Side-chain preferences of a nanobody against a BolA family regulator

The surface covered by the nanobody was a patch of helices and adjoining loops on a BolA family transcriptional regulator from Pseudomonadota, where aromatic and aliphatic side chains lay among charged ones. The structures and binding outcomes described here were all computed, with no affinity measurements behind them.

Target sequence: MNNDKLISEVKELLSKRFNTTRIEIIDDSENHVGHSGNSGGAHLNLEIVSVDFEGLSRVERHKFIYKCLDGFIPVKIHALKVLALSPSEL

Starting nanobody sequence: DVQLQASGGGSVQAGGSLRLSCVASQNISVFNNMGWYRQVPGSQRERVALIIRDLTSEAGSVEGRFTISRDNAKNSIYLQMNNLKPEDSAVYYCRANRRKYYWGQGTQVTVSS

Here is the predicted structure of the unmutated complex.
């Protein structure tokens, strides 16, 4: 499954909405082909580093990221695994 | 050094509305994030709402009733509180983060049934 356009759109949106120093997305969709309930949406692993996350909990960071991507989830992005870090955590 | 001044608290009956304001001593665009927290005696401060740039997030207990917003021209963030309930009674604090946390002094909100 080739999700390069989707990944580029997600990276662009995240870069626009957050002050990021790194965004990395790994397409994990091949490991979920044939999964019950899979309608062909992408399975993505996201690593994002942003100064905006300084002093926020993991839950708070995840809520902001999911809110930012609400136009993609759950249809275009079926599953999203998130690692959200601040620069001070590197 | 950064100073935050919170205001707008008061007494209101259940179902009522209040609007809290937090004015910063400098341009709020310099902060990594800002938010509103509340505390009742004997409990930890709990997050009520956060704002990053143009994105907002409200705690589940207040979602749909409370809205955080900001006005860069006035160096302020706001908390619009609608349909207030007695369990919303607390001291409300604003917080900003840049290199460290800055807290405003609290403003008391009291909701009577």
């Amino acid at each position: 499954m080739n999700n390069d356009k989707l990944i580029s759109e997600v990276k662009e949106l995240l870069s626009k909405r957050f002050n990021t120093t790194r965004i990395e997305i790994i397409d994990d969709s091949e490991n979920h082909v044939g999964h019950s309930g899979n309608s062909g949406g992408a399975h993505l692993n996201l690593e994002i580093v942003s100064v905006d996350f300084e002093g926020l909990s993991r839950v708070e960071r995840h809520k902001f990221i999911y809110k930012c991507l609400d136009g993609f989830i759950p249809v275009k992005i079926h599953a999203l695994k998130v690692l959200a870090l601040s620069p001070s955590e590197l | 050094d950064v100073q935050l001044q919170a205001s707008g608290g008061g007494s209101v009956q259940a179902g009522g509305s209040l609007r809290l304001s937090c004015v910063a001593s400098q341009n709020i665009s310099v902060f990594n994030n800002m938010g509103w927290y509340r505390q009742v005696p004997g409990s930890q401060r709990e997050r009520v709402a956060l704002i990053i740039r143009d994105l907002t997030s409200e705690a589940g207990s207040v979602e749909g009733r409370f809205t955080i917003s900001r006005d860069n021209a006035k160096n302020s963030i706001y908390l619009q509180m609608n349909n207030l309930k007695p369990e919303d009674s607390a001291v409300y604090y604003c917080r900003a983060n840049r290199r460290k946390y800055y807290w405003g002094q609290g403003t008391q909100v009291t909701v009577s049934s």

Residues are numbered sequentially along each chain, not by an antibody scheme. Each step mutated the nanobody and was compared with the template, the best design up to that point, which changed only where stated.

The first step was D54Q+Y101R. In CDR2, Asp54 formed a salt bridge with target Arg17, while Tyr101 in CDR3 lay against target Gly55 and hydrogen-bonded to its backbone. Predicted binding was essentially unchanged. Gln54 found no steady partner and Arg101 kept only the hydrogen bond, but nanobody Asn32 and Tyr37 gained contacts with target Glu54 and Glu60, respectively, perhaps offsetting the losses.

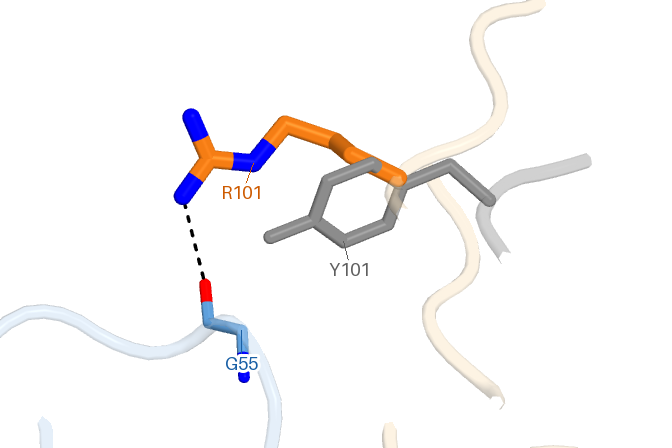
Y101R beside target Gly55, with the old side chain in gray, the new one in orange and target residues in blue. Each close-up shows one of several predicted models, with close polar atoms joined by dashes; the text follows the consensus of the predictions, so the two can differ.

D54L+L55V replaced the same aspartate and its neighbor Leu55, which rested against target Arg17, Phe18, Phe64 and Cys68. The variant was expected to be a much weaker binder, and it could not be placed reliably. The shorter, β-branched valine may have underfilled this largely hydrophobic site, although Leu54 could have contributed.

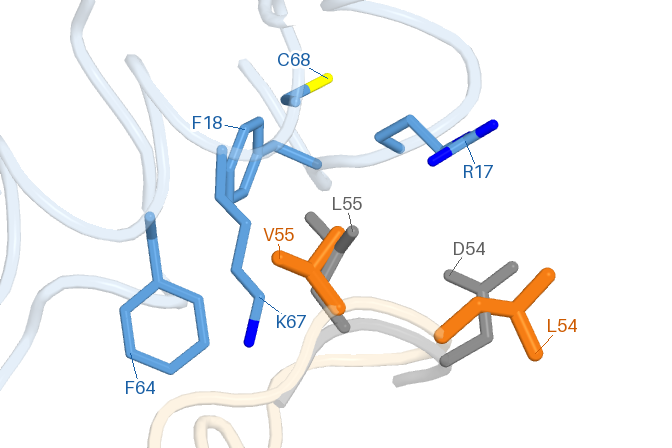
D54L+L55V with target Arg17, Phe18, Phe64 and Cys68.

In N33I+S57N, CDR1 residue Asn33 had touched target Leu56 and hydrogen-bonded to the backbone of target Asp52 and Glu54, while Ser57 in CDR2 had met target Phe64. The modelled interface deteriorated sharply, leaving the binding mode uncertain. An isoleucine side chain cannot form hydrogen bonds, making N33I the likelier cause.

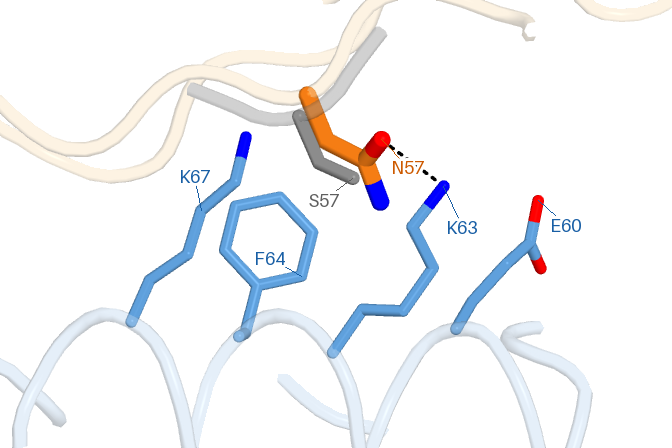
S57N near target Lys63, Phe64 and Lys67.

T56S+E58D trimmed two CDR2 residues whose backbones hydrogen-bonded to target lysines, Thr56 to Lys67 and Glu58 to Lys63. This design underperformed in silico. Ser56 preserved its bond, whereas Asp58 only grazed Lys63, suggesting that the shorter acid was responsible.

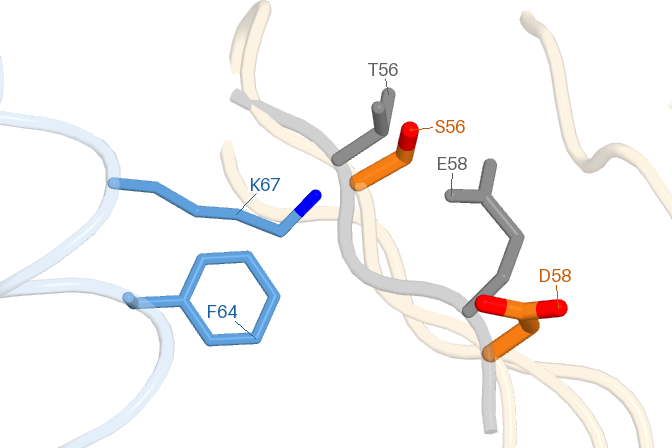
T56S+E58D with target Phe64 and Lys67.

Next, I51L+D54M changed Ile51, which only brushed target Phe64, and Asp54, the partner of target Arg17. Predicted binding was far weaker, and no dependable complex emerged. Since the salt bridge had been lost without net penalty in the first step, altered support for CDR2 at position 51 was a plausible explanation.

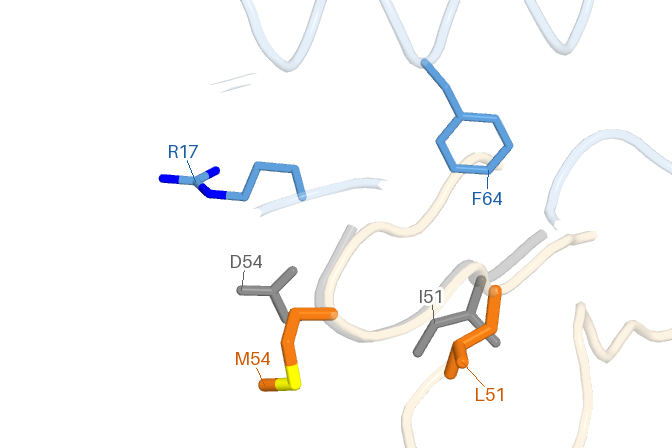
I51L+D54M with target Arg17 and Phe64.

N32K+E58F altered Asn32, a CDR1 contact of target Val51, and Glu58, bonded to target Lys63. The pair was predicted to bind much worse, with no trustworthy placement. Either larger side chain might have crowded the interface, and phenylalanine also removed a negative charge near the lysine.

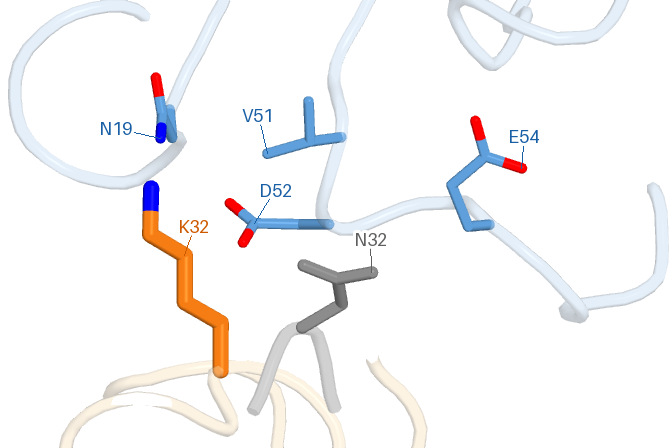
N32K, laid onto the template's pose, with target Asn19, Val51, Asp52 and Glu54.

I51F+R95K involved two marginal contacts, Ile51 with target Phe64 and CDR3 residue Arg95 with target Gly55 and Leu56. The variant underperformed badly in silico and its docking was unresolved. Such faint contacts did not explain the loss, though a bulky ring at position 51 may have distorted CDR2.

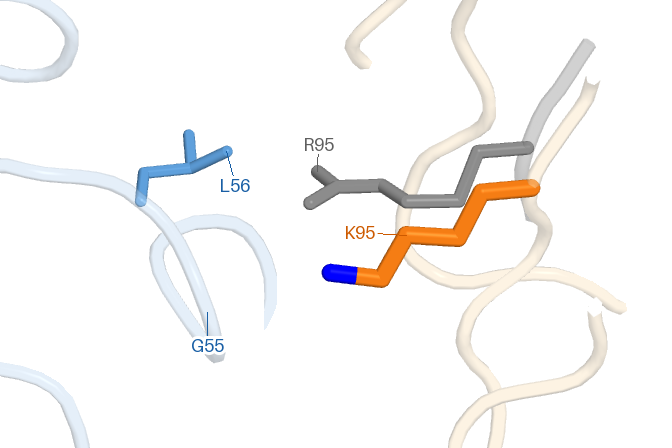
R95K near target Gly55 and Leu56.

With D54E+S57R, the residues facing target Arg17 and Phe64, respectively, were both lengthened. The result was expected to be a weaker binder. Glu54 did not maintain the salt bridge despite keeping its charge. Arg57 touched target Phe64 and Lys63, but its positive charge lay close to the lysine's and was probably repelled.

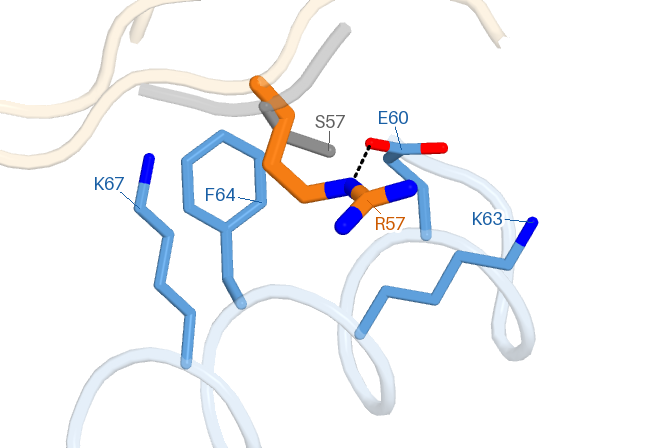
S57R among target Glu60, Lys63, Phe64 and Lys67.

N32S+S57A shrank Asn32, which lay on target Val51, and Ser57, which lay on target Phe64. The modelled interface deteriorated, and the nanobody's position became doubtful. Smaller side chains may have left both target residues less well covered.

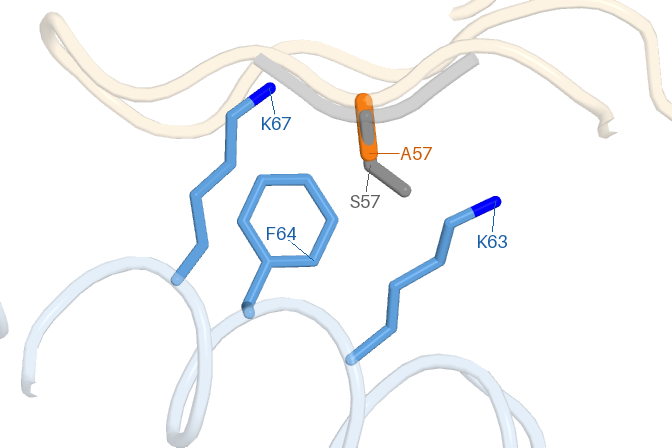
S57A near target Lys63, Phe64 and Lys67.

S57N+Y101F again replaced the serine beside target Phe64 and removed the hydroxyl from Tyr101, which contacted and hydrogen-bonded to target Gly55. This variant was predicted to bind far better and became the template. Asn57 reached target Lys63 as well as Phe64, Phe101 stayed against Gly55 without the hydrogen bond, and nanobody Asn97 now met target Glu54. Broader packing probably helped, though neither mutation could be credited alone. The result also pointed to N33I as the cause of the earlier N33I+S57N loss.

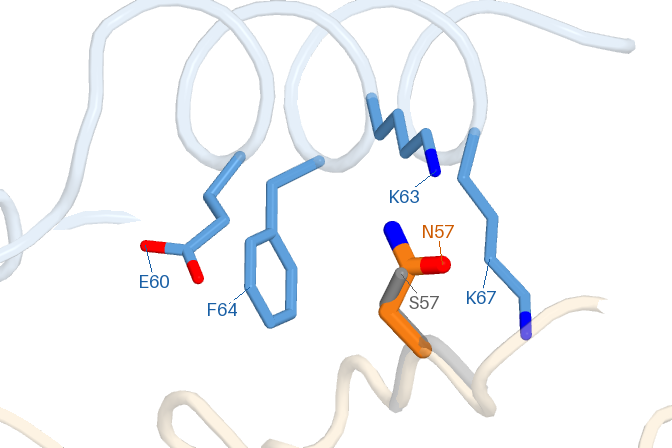
S57N with target Glu60, Lys63, Phe64 and Lys67.

On this template, I52R+N57S changed Ile52, nestled against target Phe18, Asp52, Phe53 and Phe64, and reverted Asn57, which touched target Lys63 and Phe64. Predicted binding was much weaker, with no credible binding mode. Serine had been tolerated in the starting design, so the likelier problem was a long, charged arginine among aromatic rings.

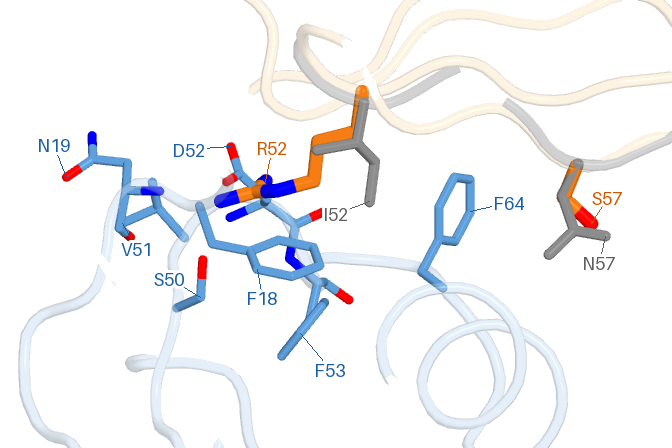
I52R+N57S, laid onto the template's pose, with target Phe18, Asp52, Phe53 and Phe64.

T56Y+F101Q replaced Thr56, now bonded to target Lys67 through both backbone and side chain, and Phe101, which covered target Gly55. The modelled interface deteriorated severely and the complex was poorly defined. Tyrosine may have been too bulky beside the lysine, and glutamine offered no flat face for the glycine.

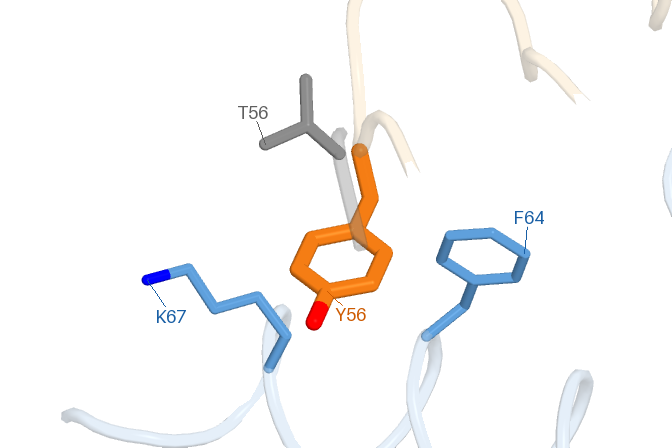
T56Y near target Phe64 and Lys67.

T56S+N97F altered the same Lys67-bound threonine along with Asn97, the CDR3 contact of target Glu54. The design outperformed the template in silico and replaced it. Ser56 kept only the backbone bond, Phe97 and Phe101 both lay against Glu54, and nanobody Asn32 gained a hydrogen bond to target Asp52. The added ring may have seated CDR3 more snugly on the target loop, although its effect was not isolated.

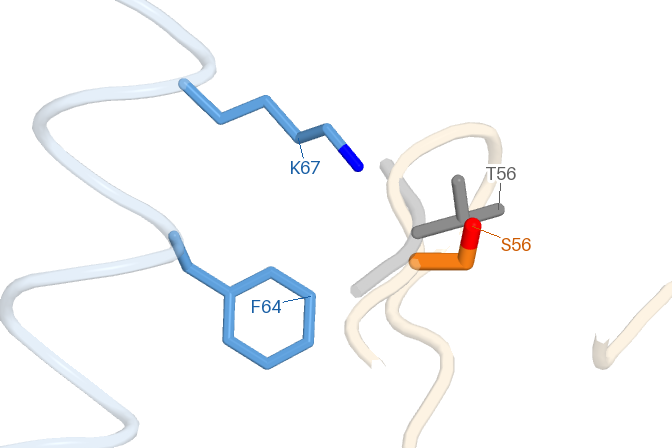
T56S beside target Phe64 and Lys67.

L50G+L55P removed two CDR2 leucines. Leu50 had contacted target Leu56, Glu60 and Phe64, and Leu55 had contacted target Arg17, Phe18, Phe64, Lys67 and Cys68. The variant was expected to be a far weaker binder and lacked a reliable pose. Glycine probably left a cavity, while proline shortened the side chain and constrained the loop.

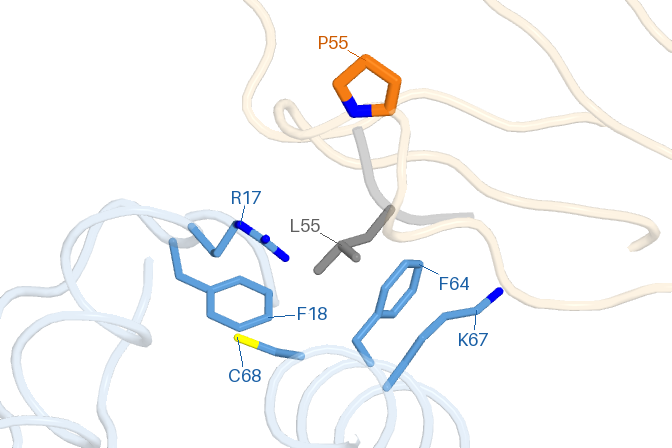
L55P, laid onto the template's pose, with target Arg17, Phe18, Phe64, Lys67 and Cys68.

N57D+F97Y put a negative charge at Asn57, beside target Lys63 and Phe64, and a hydroxyl on Phe97, beside target Glu54. The design performed about as well as the template in silico and was not retained. Asp57 formed salt bridges with target Lys63 and Lys67, and Tyr97 stayed on Glu54, but nanobody Ile52 and Leu55 lost touch with target Phe53 and Lys67, respectively. Those losses and the cost of desolvating charges may have cancelled the attraction.

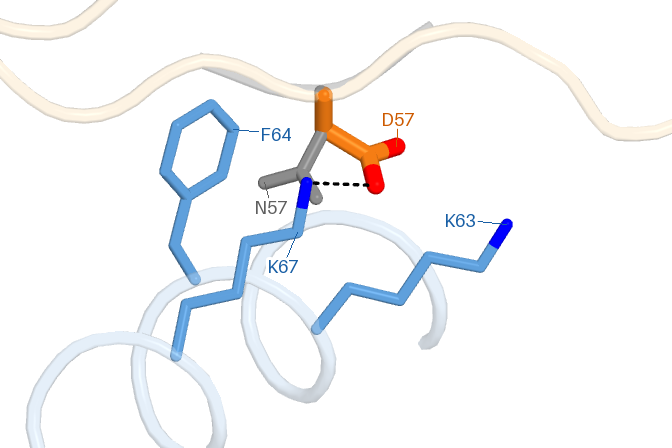
N57D with target Lys63, Phe64 and Lys67.

N57M+E58Y enlarged the same asparagine and replaced Glu58, by then only lightly touching target Lys63. Predicted binding was much weaker. Met57 extended to target Glu60, Tyr58 held no stable contact, and Ile52 and Leu55 shed the same contacts as in the preceding step. The contacts did not explain so large a drop, but every replacement of Glu58 had accompanied a loss, casting suspicion on the tyrosine.

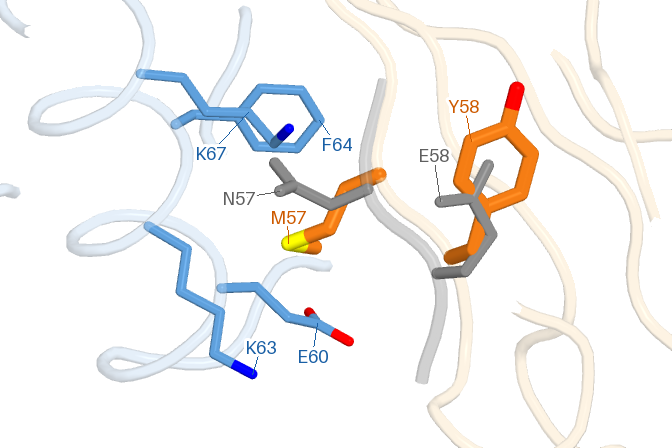
N57M+E58Y with target Glu60, Lys63, Phe64 and Lys67.

I51V+I52F changed Ile51, at the edge of target Phe64, and Ile52, set against target Phe18, Asp52, Phe53 and Phe64. The pair was predicted to bind far worse, and its orientation was uncertain. A rigid ring may not have fitted the space that isoleucine filled, and valine may have supported the loop less well.

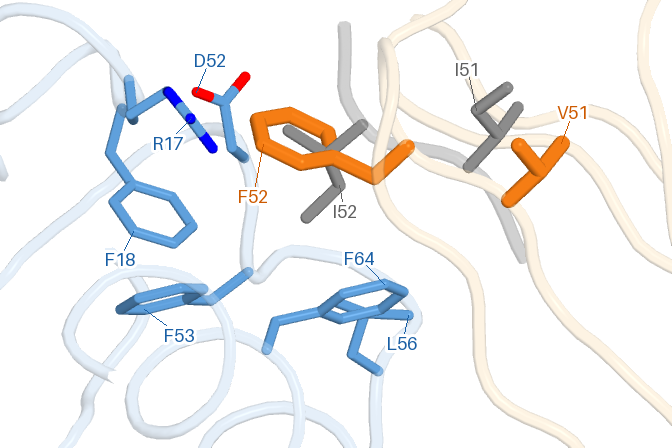
I51V+I52F with target Phe18, Asp52, Phe53 and Phe64.

I52L+S56N exchanged Ile52 in that aromatic site for its isomer and replaced Ser56, whose backbone bonded to target Lys67. The variant underperformed heavily in silico. Both new residues kept their predecessors' contacts, so these offered no explanation. The site may have required isoleucine's exact shape, or position 56 a small side chain.

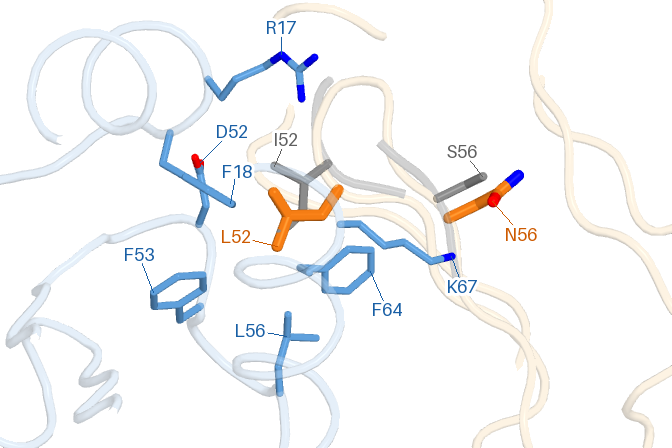
I52L+S56N with target Phe18, Phe53, Phe64 and Lys67.

N57L+R95N replaced Asn57, against target Lys63 and Phe64, and Arg95, which skimmed target Glu54, Gly55 and Leu56. The modelled interface improved, and both mutations were kept. Leu57 spanned target Glu60, Lys63, Phe64 and Lys67, while Asn95 had no lasting contact. Nanobody Arg47 and Leu55 lost packing against Glu60 and Lys67, respectively. Leucine probably suited the aromatic ring and the lysines' aliphatic stems, though methionine had not rescued its variant and R95N may have contributed.

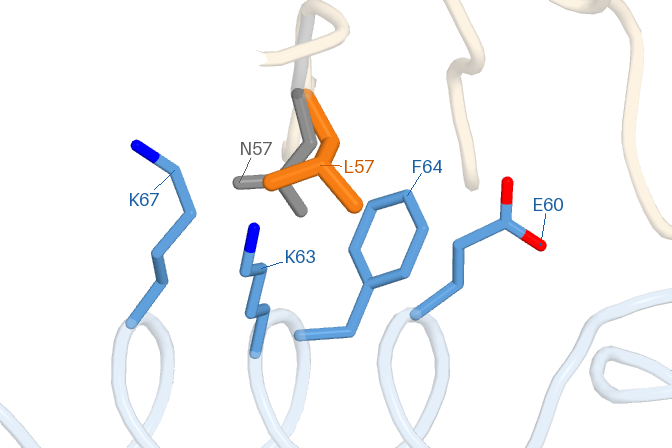
N57L among target Glu60, Lys63, Phe64 and Lys67.

The best design overall therefore carried T56S+S57L+R95N+N97F+Y101F. It was predicted to bind far better than the starting nanobody, with a confidently modelled interface.

Final sequence: DVQLQASGGGSVQAGGSLRLSCVASQNISVFNNMGWYRQVPGSQRERVALIIRDLSLEAGSVEGRFTISRDNAKNSIYLQMNNLKPEDSAVYYCNAFRRKFYWGQGTQVTVSS

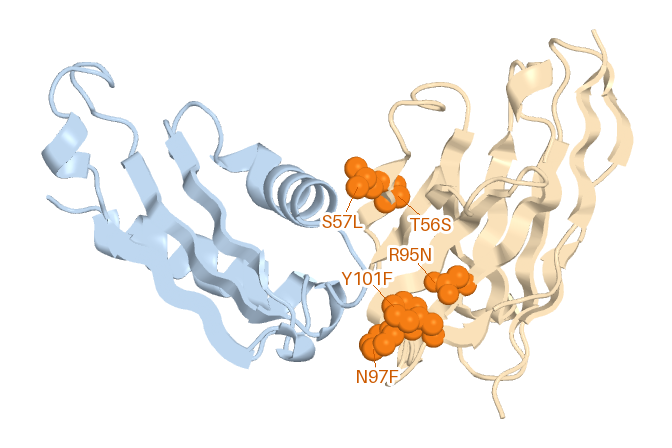
The final complex, with the target in pale blue, the nanobody in pale orange and side chains that differ from the start as orange spheres.

Overall, the predictions favored an aliphatic CDR2 cluster around target Phe64, made up of Leu50, Ile52, Leu55 and Leu57, with Ile52 and Leu55 also covering target Phe18. Along the target loop they favored phenylalanines at nanobody positions 97 and 101, against Glu54 and Gly55. Polar anchors came from nanobody Asn32 and Asn33, bonded to target Asp52 and, for Asn33, the Glu54 backbone, and from framework Arg47, paired with target Glu60. Serine or threonine suited position 56, and Ile51 and Glu58 seemed best left alone. Extra salt bridges brought no evident gain. With the caveat that mutations were always paired, the predictions argued against shrinking the cluster's leucines, reshaping Ile52, removing the CDR1 amides, adding rings at positions 56 or 58, and placing positive charge beside target Lys63.